# Designing a minibinder for an SMI1/KNR4 family protein

The target is an SMI1/KNR4 family protein from Actinomycetes.

Target sequence: MPVSFSSTGPALDAARLDELAGPGLPAEYWNFMLANNGGALRESAHLPDDSSGTSVRAFLTVDDPQGPAGYDLAHYLKSYAGRYPQGFLPIGVDGSGNLILLDTGYEQPGSVWFWDHEAEADEDEPPRTDNITKIAESFAQFIATLTTELTDAQEEYIRQAAAEATFTPGTYKQDEPFTFD

Starting binder: MINLKNISLEELEAIANIKDDWVFKYKLEKLKGKVKDPKLKKFFQLFLDNGRLPEEAMAEVFGGKSSSKPIPRPKRMRDIRRFLRKLVKYLRK

Every structure and effect on binding here is a computational prediction, not a measurement.

## 1. D20F, W22I, D49T and Y90I

With D20F, W22I, D49T and Y90I applied, binding is presumably much reduced, so the starting binder remains the working design. The mutant cannot be placed reliably on the target. Originally, binder D20 hydrogen-bonds to target Y157, W22 lies against target H46, Y157 and I158, D49 forms a salt bridge with target R57, and Y90 rests on target F178. Removing both acids and both rings together leaves the cause open.

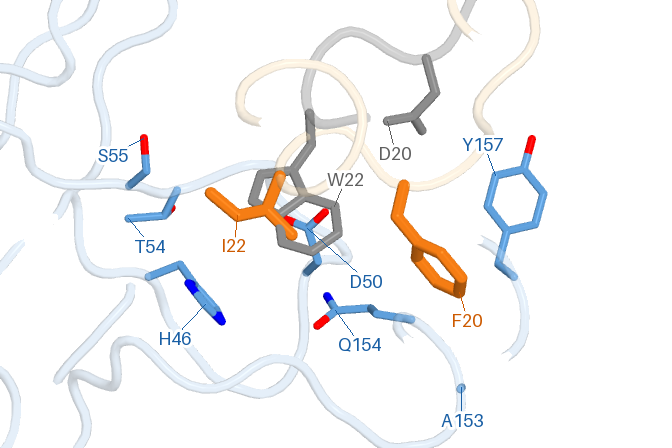
W22I and D20F near target H46, Q154 and Y157, with old side chains gray, new ones orange and target residues blue. Throughout, dashed lines are the polar contacts of just the one model drawn; the discussion ignores those that don't recur across predictions.

## 2. E13M, R73M, Y90K and R92N

E13M, R73M, Y90K and R92N render the binder less potent in the prediction. Binder M13 keeps target F167 but cannot make glutamate's hydrogen bond to the target T168 backbone. Binder M73 avoids a like charge at target R83, yet gives up contact with the acidic stretch from E120 to E123. Binder K90 still meets target F178, while N92 bonds to target T171 instead of T168. The lost polar contacts may outweigh the relieved repulsion.

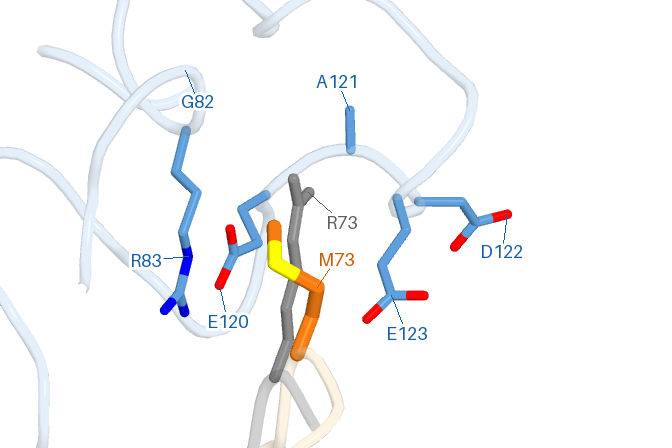
R73M beside target R83, E120, D122 and E123.

## 3. E13Q, D21F, R73Y and L91E

For the E13Q, D21F, R73Y and L91E mutant, we'd expect binding far weaker than the working design's. No dependable complex emerges, although the mutations remove like-charge pairings of binder D21 with target E118 and binder R73 with target R83. E13Q neutralizes a residue beside target F167, and L91E puts a charge where leucine meets target Y172 and F178. That charge is a plausible but untested culprit.

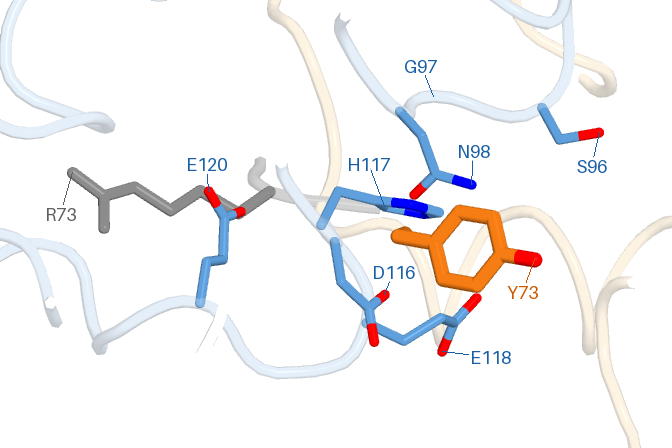
R73Y laid onto the earlier design's pose, near target H117, E118 and E120.

## 4. Y26W and L87K

It seems from the model that Y26W and L87K together are unfavorable to binding. Binder W26 keeps tyrosine's partners, target L150 and I158, and binder K87 still touches target F178. Elsewhere, binder I2 loses F178. A larger ring or a charge may fit these hydrophobic patches less well, though the contacts at the mutated sites do not show it.

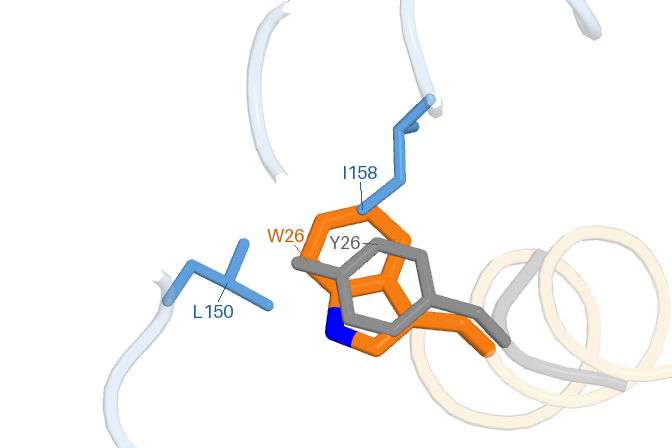
Y26W beside target L150 and I158.

## 5. E13R and Y26W

If E13R and Y26W are made, the binder is predicted to bind worse. Binder E13 lies on target F167 and bonds to the T168 backbone, whereas R13 only grazes target Y172. Binder W26 retains its neighbors, but the binder moves, and its M1 and I2 leave target P177 and F178. Both mutants carrying Y26W fare worse, yet neither tests it alone.

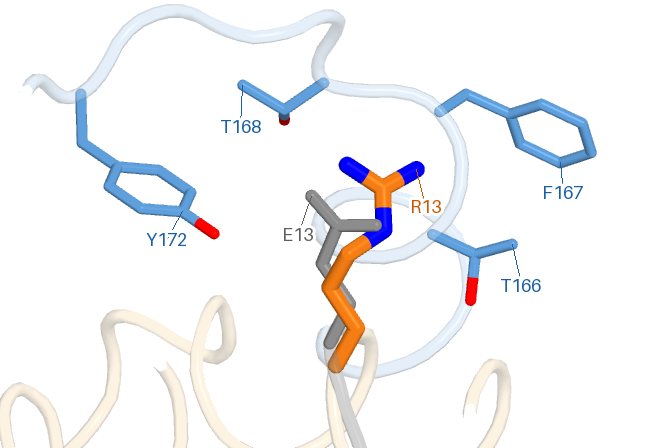
E13R near target F167, T168 and Y172.

## 6. N6D and M58Q

Against the target, the N6D and M58Q mutant performs better in the model and becomes the working design. Binder position 6, in a loop, has no lasting contact before or after. In helix 4, Q58 keeps methionine's contact with target F180, reaches T179, and uses its amide to bond to the F180 backbone.

Binder N3, L4 and L9 also gain hydrogen bonds to target Q174 or D175, although binder D49 loses its salt bridge. A firmer hold on the target's C-terminal tail may explain the gain.

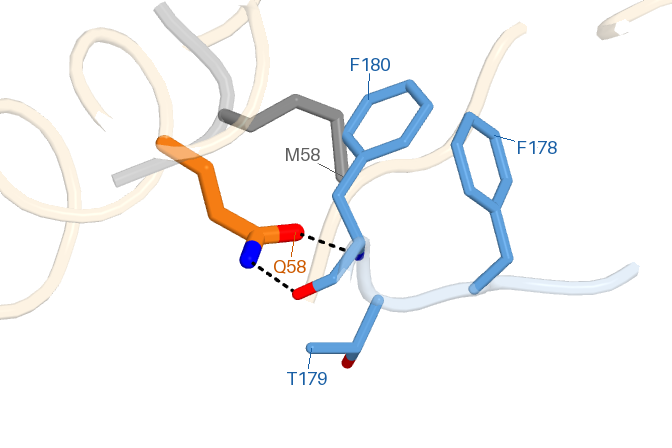
M58Q beside target F178, T179 and F180.

## 7. D49A and R76F

With D49A and R76F applied, binding is presumably much reduced. Binder D49 now hydrogen-bonds to target Y71 and touches G95, and alanine does neither. Binder F76 trades arginine's contact with the acidic target E118 for packing against S96 and H117, plus backbone hydrogen bonds. The new contacts apparently cannot replace what the charged side chains provide.

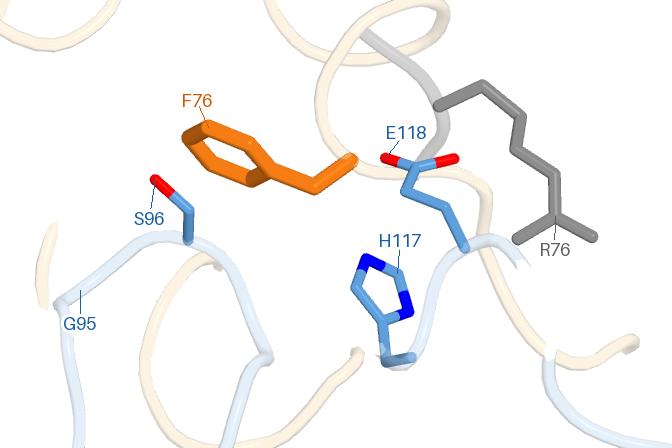
R76F near target S96, H117 and E118.

## 8. K27R and F83Y

K27R and F83Y render the binder far less potent, by prediction. Binder position 27 only brushes target I158, with arginine also skimming A162. Binder Y83 meets target F180 as phenylalanine does, while binder N3 and L9 lose their bonds to the tail. The added hydroxyl may be awkward here, but these modest changes do not explain so large a drop.

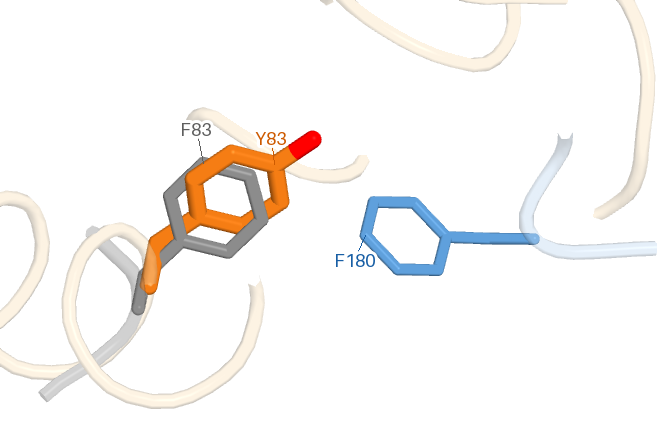
F83Y beside target F180.

## 9. A14I and F83V

For the A14I and F83V mutant, we'd expect weaker binding than the working design's. Binder A14 sits against target F167, but the bulkier I14 loses it and only skims A162 and A165. Binder V83 no longer reaches target F180. The binder repositions, and its I2 loses a backbone bond to target F178. The interface may prefer a small residue at 14, a ring at 83, or both.

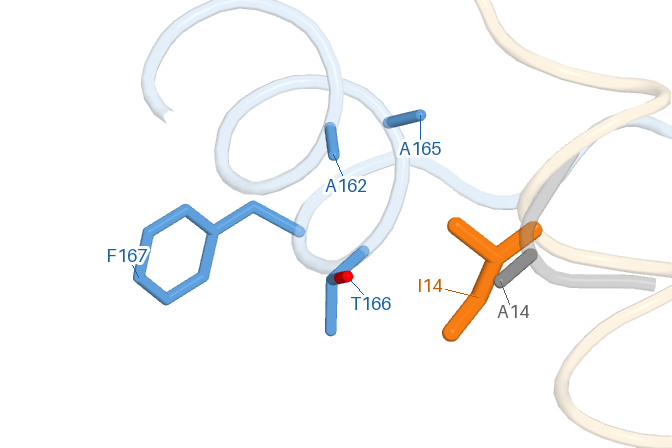
A14I near target A162, A165 and F167.

## 10. N3T, L4H, P70H and P74H

It seems that N3T, L4H, P70H and P74H are strongly unfavorable to predicted binding. Binder T3 and H4 let go of target D175, Q174 and F178. Binder H70 loses proline's contact with target S79, and H74 only grazes target H117, against which proline sits closely. The binder shifts, plausibly because two loop regions are loosened at once. Regaining the salt bridge from binder D49 to target R57 does not compensate.

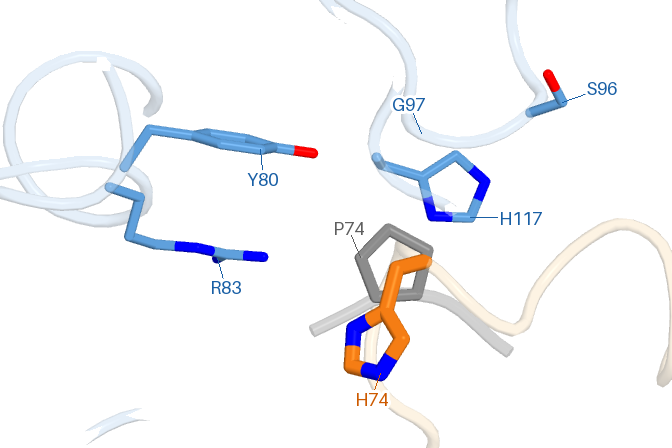
P74H near target R83, G97 and H117.

## 11. N3E and M77N

If N3E and M77N are made, the binder is expected to bind worse. Binder E3 loses asparagine's bond to the target D175 backbone, and binder M1 and I2 release target P177 and F178. Binder N77 keeps its backbone bond to target E118 and adds packing there. Glutamate cannot donate a hydrogen bond as asparagine does, and may be poorly suited to this acidic tail.

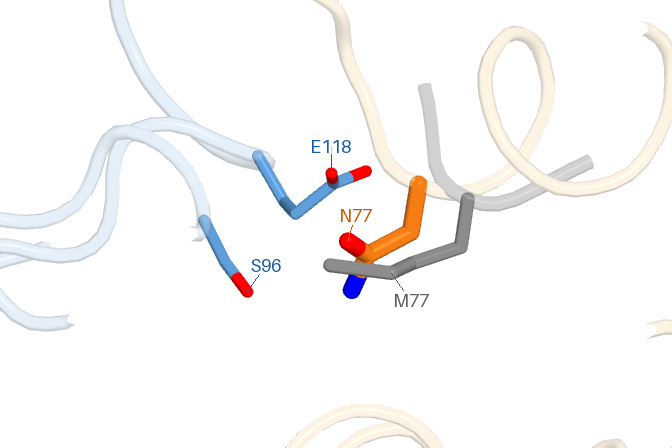
M77N beside target S96 and E118.

## 12. W22D and N50E

Against the target, the W22D and N50E mutant performs far worse in the model, with no trustworthy docking. Aspartate replaces the binder's broad ring against target G53, Y157 and I158 with a small charged group. Binder N50, also replaced, bonds to target Y76 and the P68 backbone. Both mutants lacking W22 lose a reliable placement, which suggests an anchor, though other mutations accompany each.

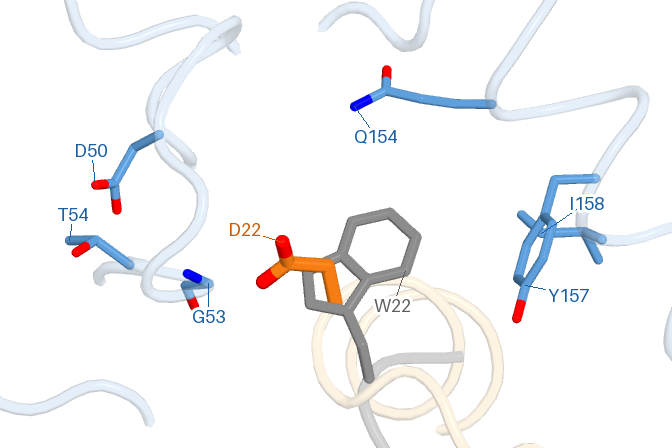
W22D near target G53, Y157 and I158.

## 13. I2L, F24L, K86R and Y90K

With I2L, F24L, K86R and Y90K applied, binding is presumably enhanced, and this mutant becomes the working design. Binder L2 preserves the contacts with target F178 and F180, and position 24 stays off the interface. Binder R86 reaches target F180, which lysine does not. Binder K90 keeps target F178 and adds a bond to the T179 backbone.

Long basic side chains plausibly suit a tail that is both aromatic and acidic. Y90K also appears in the weaker mutant 2, however, so the credit belongs to the set.

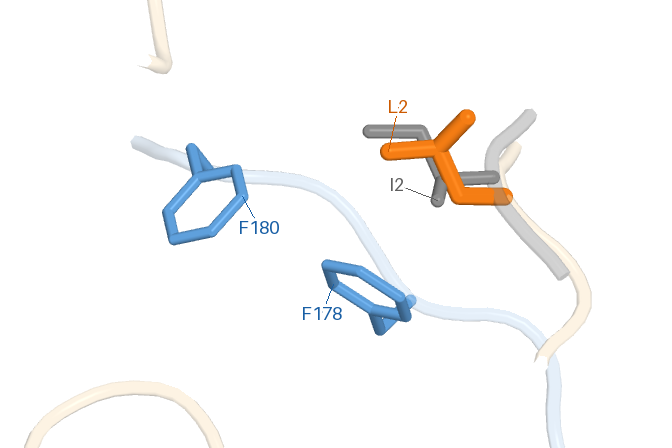
I2L beside target F178 and F180.

## 14. K69E and R92Y

K69E and R92Y render the binder less potent in the prediction. Binder position 69 only brushes target H75 with either charge. Binder Y92 keeps arginine's links to target T168 and Y172 and adds G170, but elsewhere binder L9 loses its bond to target Q174 and binder E29 its salt bridge to target R57. Both mutations make the binder more negative, which may be unhelpful against an acidic target.

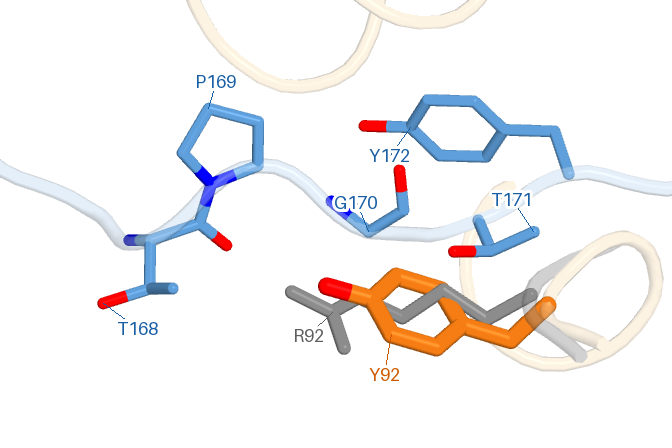
R92Y near target T168, G170 and Y172.

## 15. Q58N and K75M

For the Q58N and K75M mutant, we'd expect stronger binding, and it becomes the working design. The shorter binder N58 still touches target F180 but gives up T179 and the hydrogen bond, so that bond appears dispensable. Binder M75 exchanges lysine's contacts with target E118 for a backbone-to-backbone bond with G97.

Elsewhere, binder I18 gains target A162, binder E29 bonds to the target S44 backbone, and binder D49 pairs with target R57. The benefit may come from this wider adjustment.

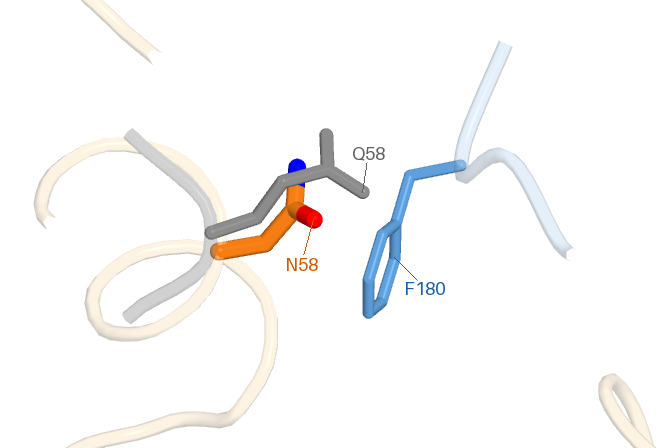
Q58N beside target F180, with the old binder laid onto the new pose.

## 16. I18G, R52D, I71A and R86E

It seems from the model that I18G, R52D, I71A and R86E are highly unfavorable to binding. No credible arrangement is found. The mutations strip the binder side chains covering target A162 and A165 (I18) and target P68 (I71). They also reverse the charge of binder R52, beside target A69, and R86, which bonds to the target F180 backbone. Lost packing and charge repulsion could both contribute.

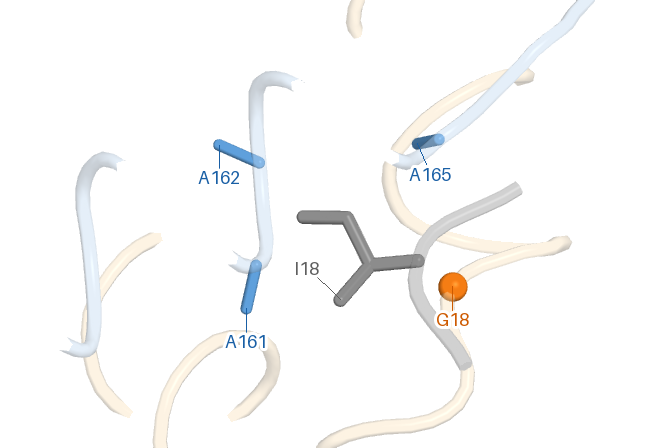
I18G laid onto the earlier design's pose, near target A161, A162 and A165.

## 17. P74Y and L91M

If P74Y and L91M are made, the binder is predicted to bind worse. Binder P74 now nestles against target Y76, S79 and Y80, whereas Y74 only skims target E123. Binder M91 keeps its backbone bond to target K173 and extends its packing to P177 and F178. As with histidine in mutant 10, replacing proline 74 costs close contact, making it the likelier cause.

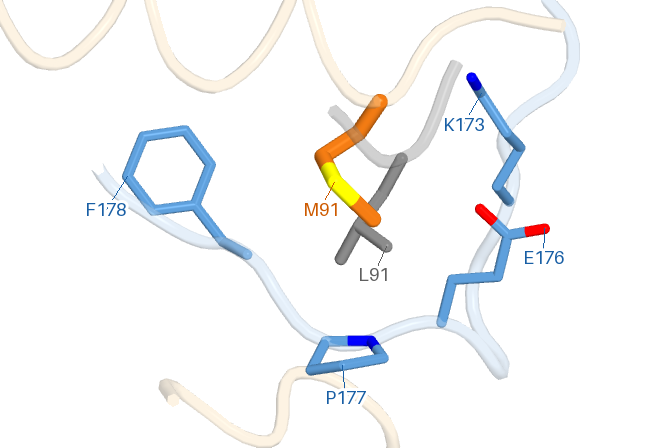
L91M beside target K173, E176, P177 and F178.

## 18. E55S and P72G

Against the target, the E55S and P72G mutant performs far worse in the model. Binder S55 still touches target F180. Binder G72 loses proline's packing against target P68 and A69 and its backbone bond to H75. Glycine is far more flexible than proline, so the loop may no longer hold its binding shape.

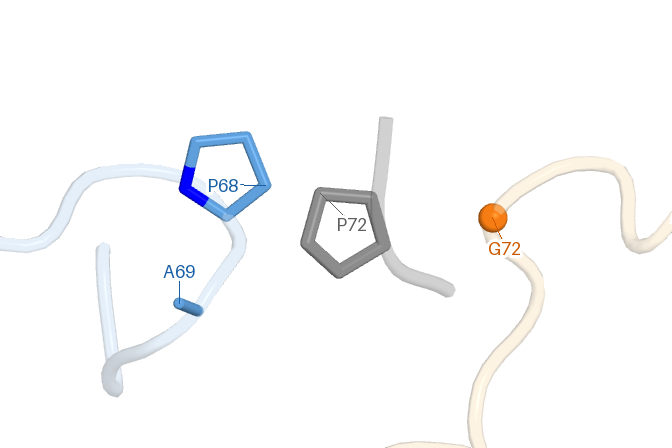
P72G near target P68 and A69.

## The resulting design

Mutant 15 is the best overall, with a confidently modelled interface and predicted binding far better than at the start. It carries I2L, N6D, F24L, M58N, K75M, K86R and Y90K.

Final binder: MLNLKDISLEELEAIANIKDDWVLKYKLEKLKGKVKDPKLKKFFQLFLDNGRLPEEANAEVFGGKSSSKPIPRPMRMRDIRRFLRRLVKKLRK

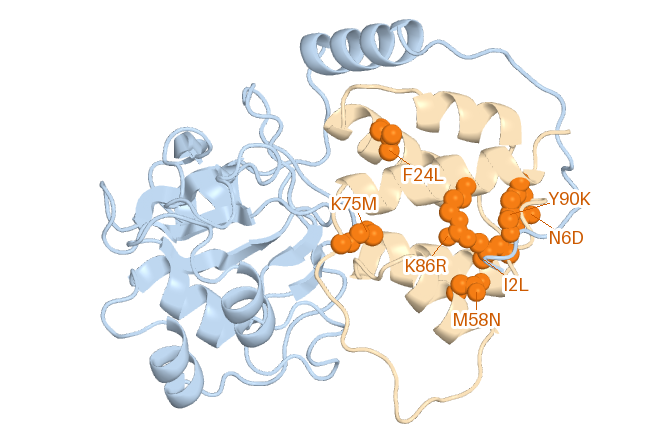
The final complex, with the target pale blue, the binder pale orange and side chains that differ from the start as orange spheres.

## What this target wants

Because mutations come in groups, preferences at single positions are inferences. The predictions favor a binder that wraps the target's C-terminal tail. Hydrophobic binder L2, F83 and L87 cover target F178, and a polar amide at binder 58 meets target F180. Basic binder R86 and K90 bond to the tail's backbone, with K90 also pairing with target D181. Backbone bonds from binder 2, 4, 7, 9, 91 and 93 secure the tail further.

Along the target's Y157 to F167 stretch, the predictions favor tryptophan at binder 22, tyrosine at 26, aliphatic residues at 18 and 23, a small alanine at 14 and glutamate at 13. Acidic binder E29 and D49 complement target R57, and binder prolines 72 and 74 fit against target P68, A69, Y76 and Y80.

The predictions argue against shrinking W22 or I18, replacing those prolines, altering F83, putting charges at binder 87 or 91, or swapping basic residues for acidic ones. An extra local contact is also not enough, since several mutants gain one while losing their hold elsewhere.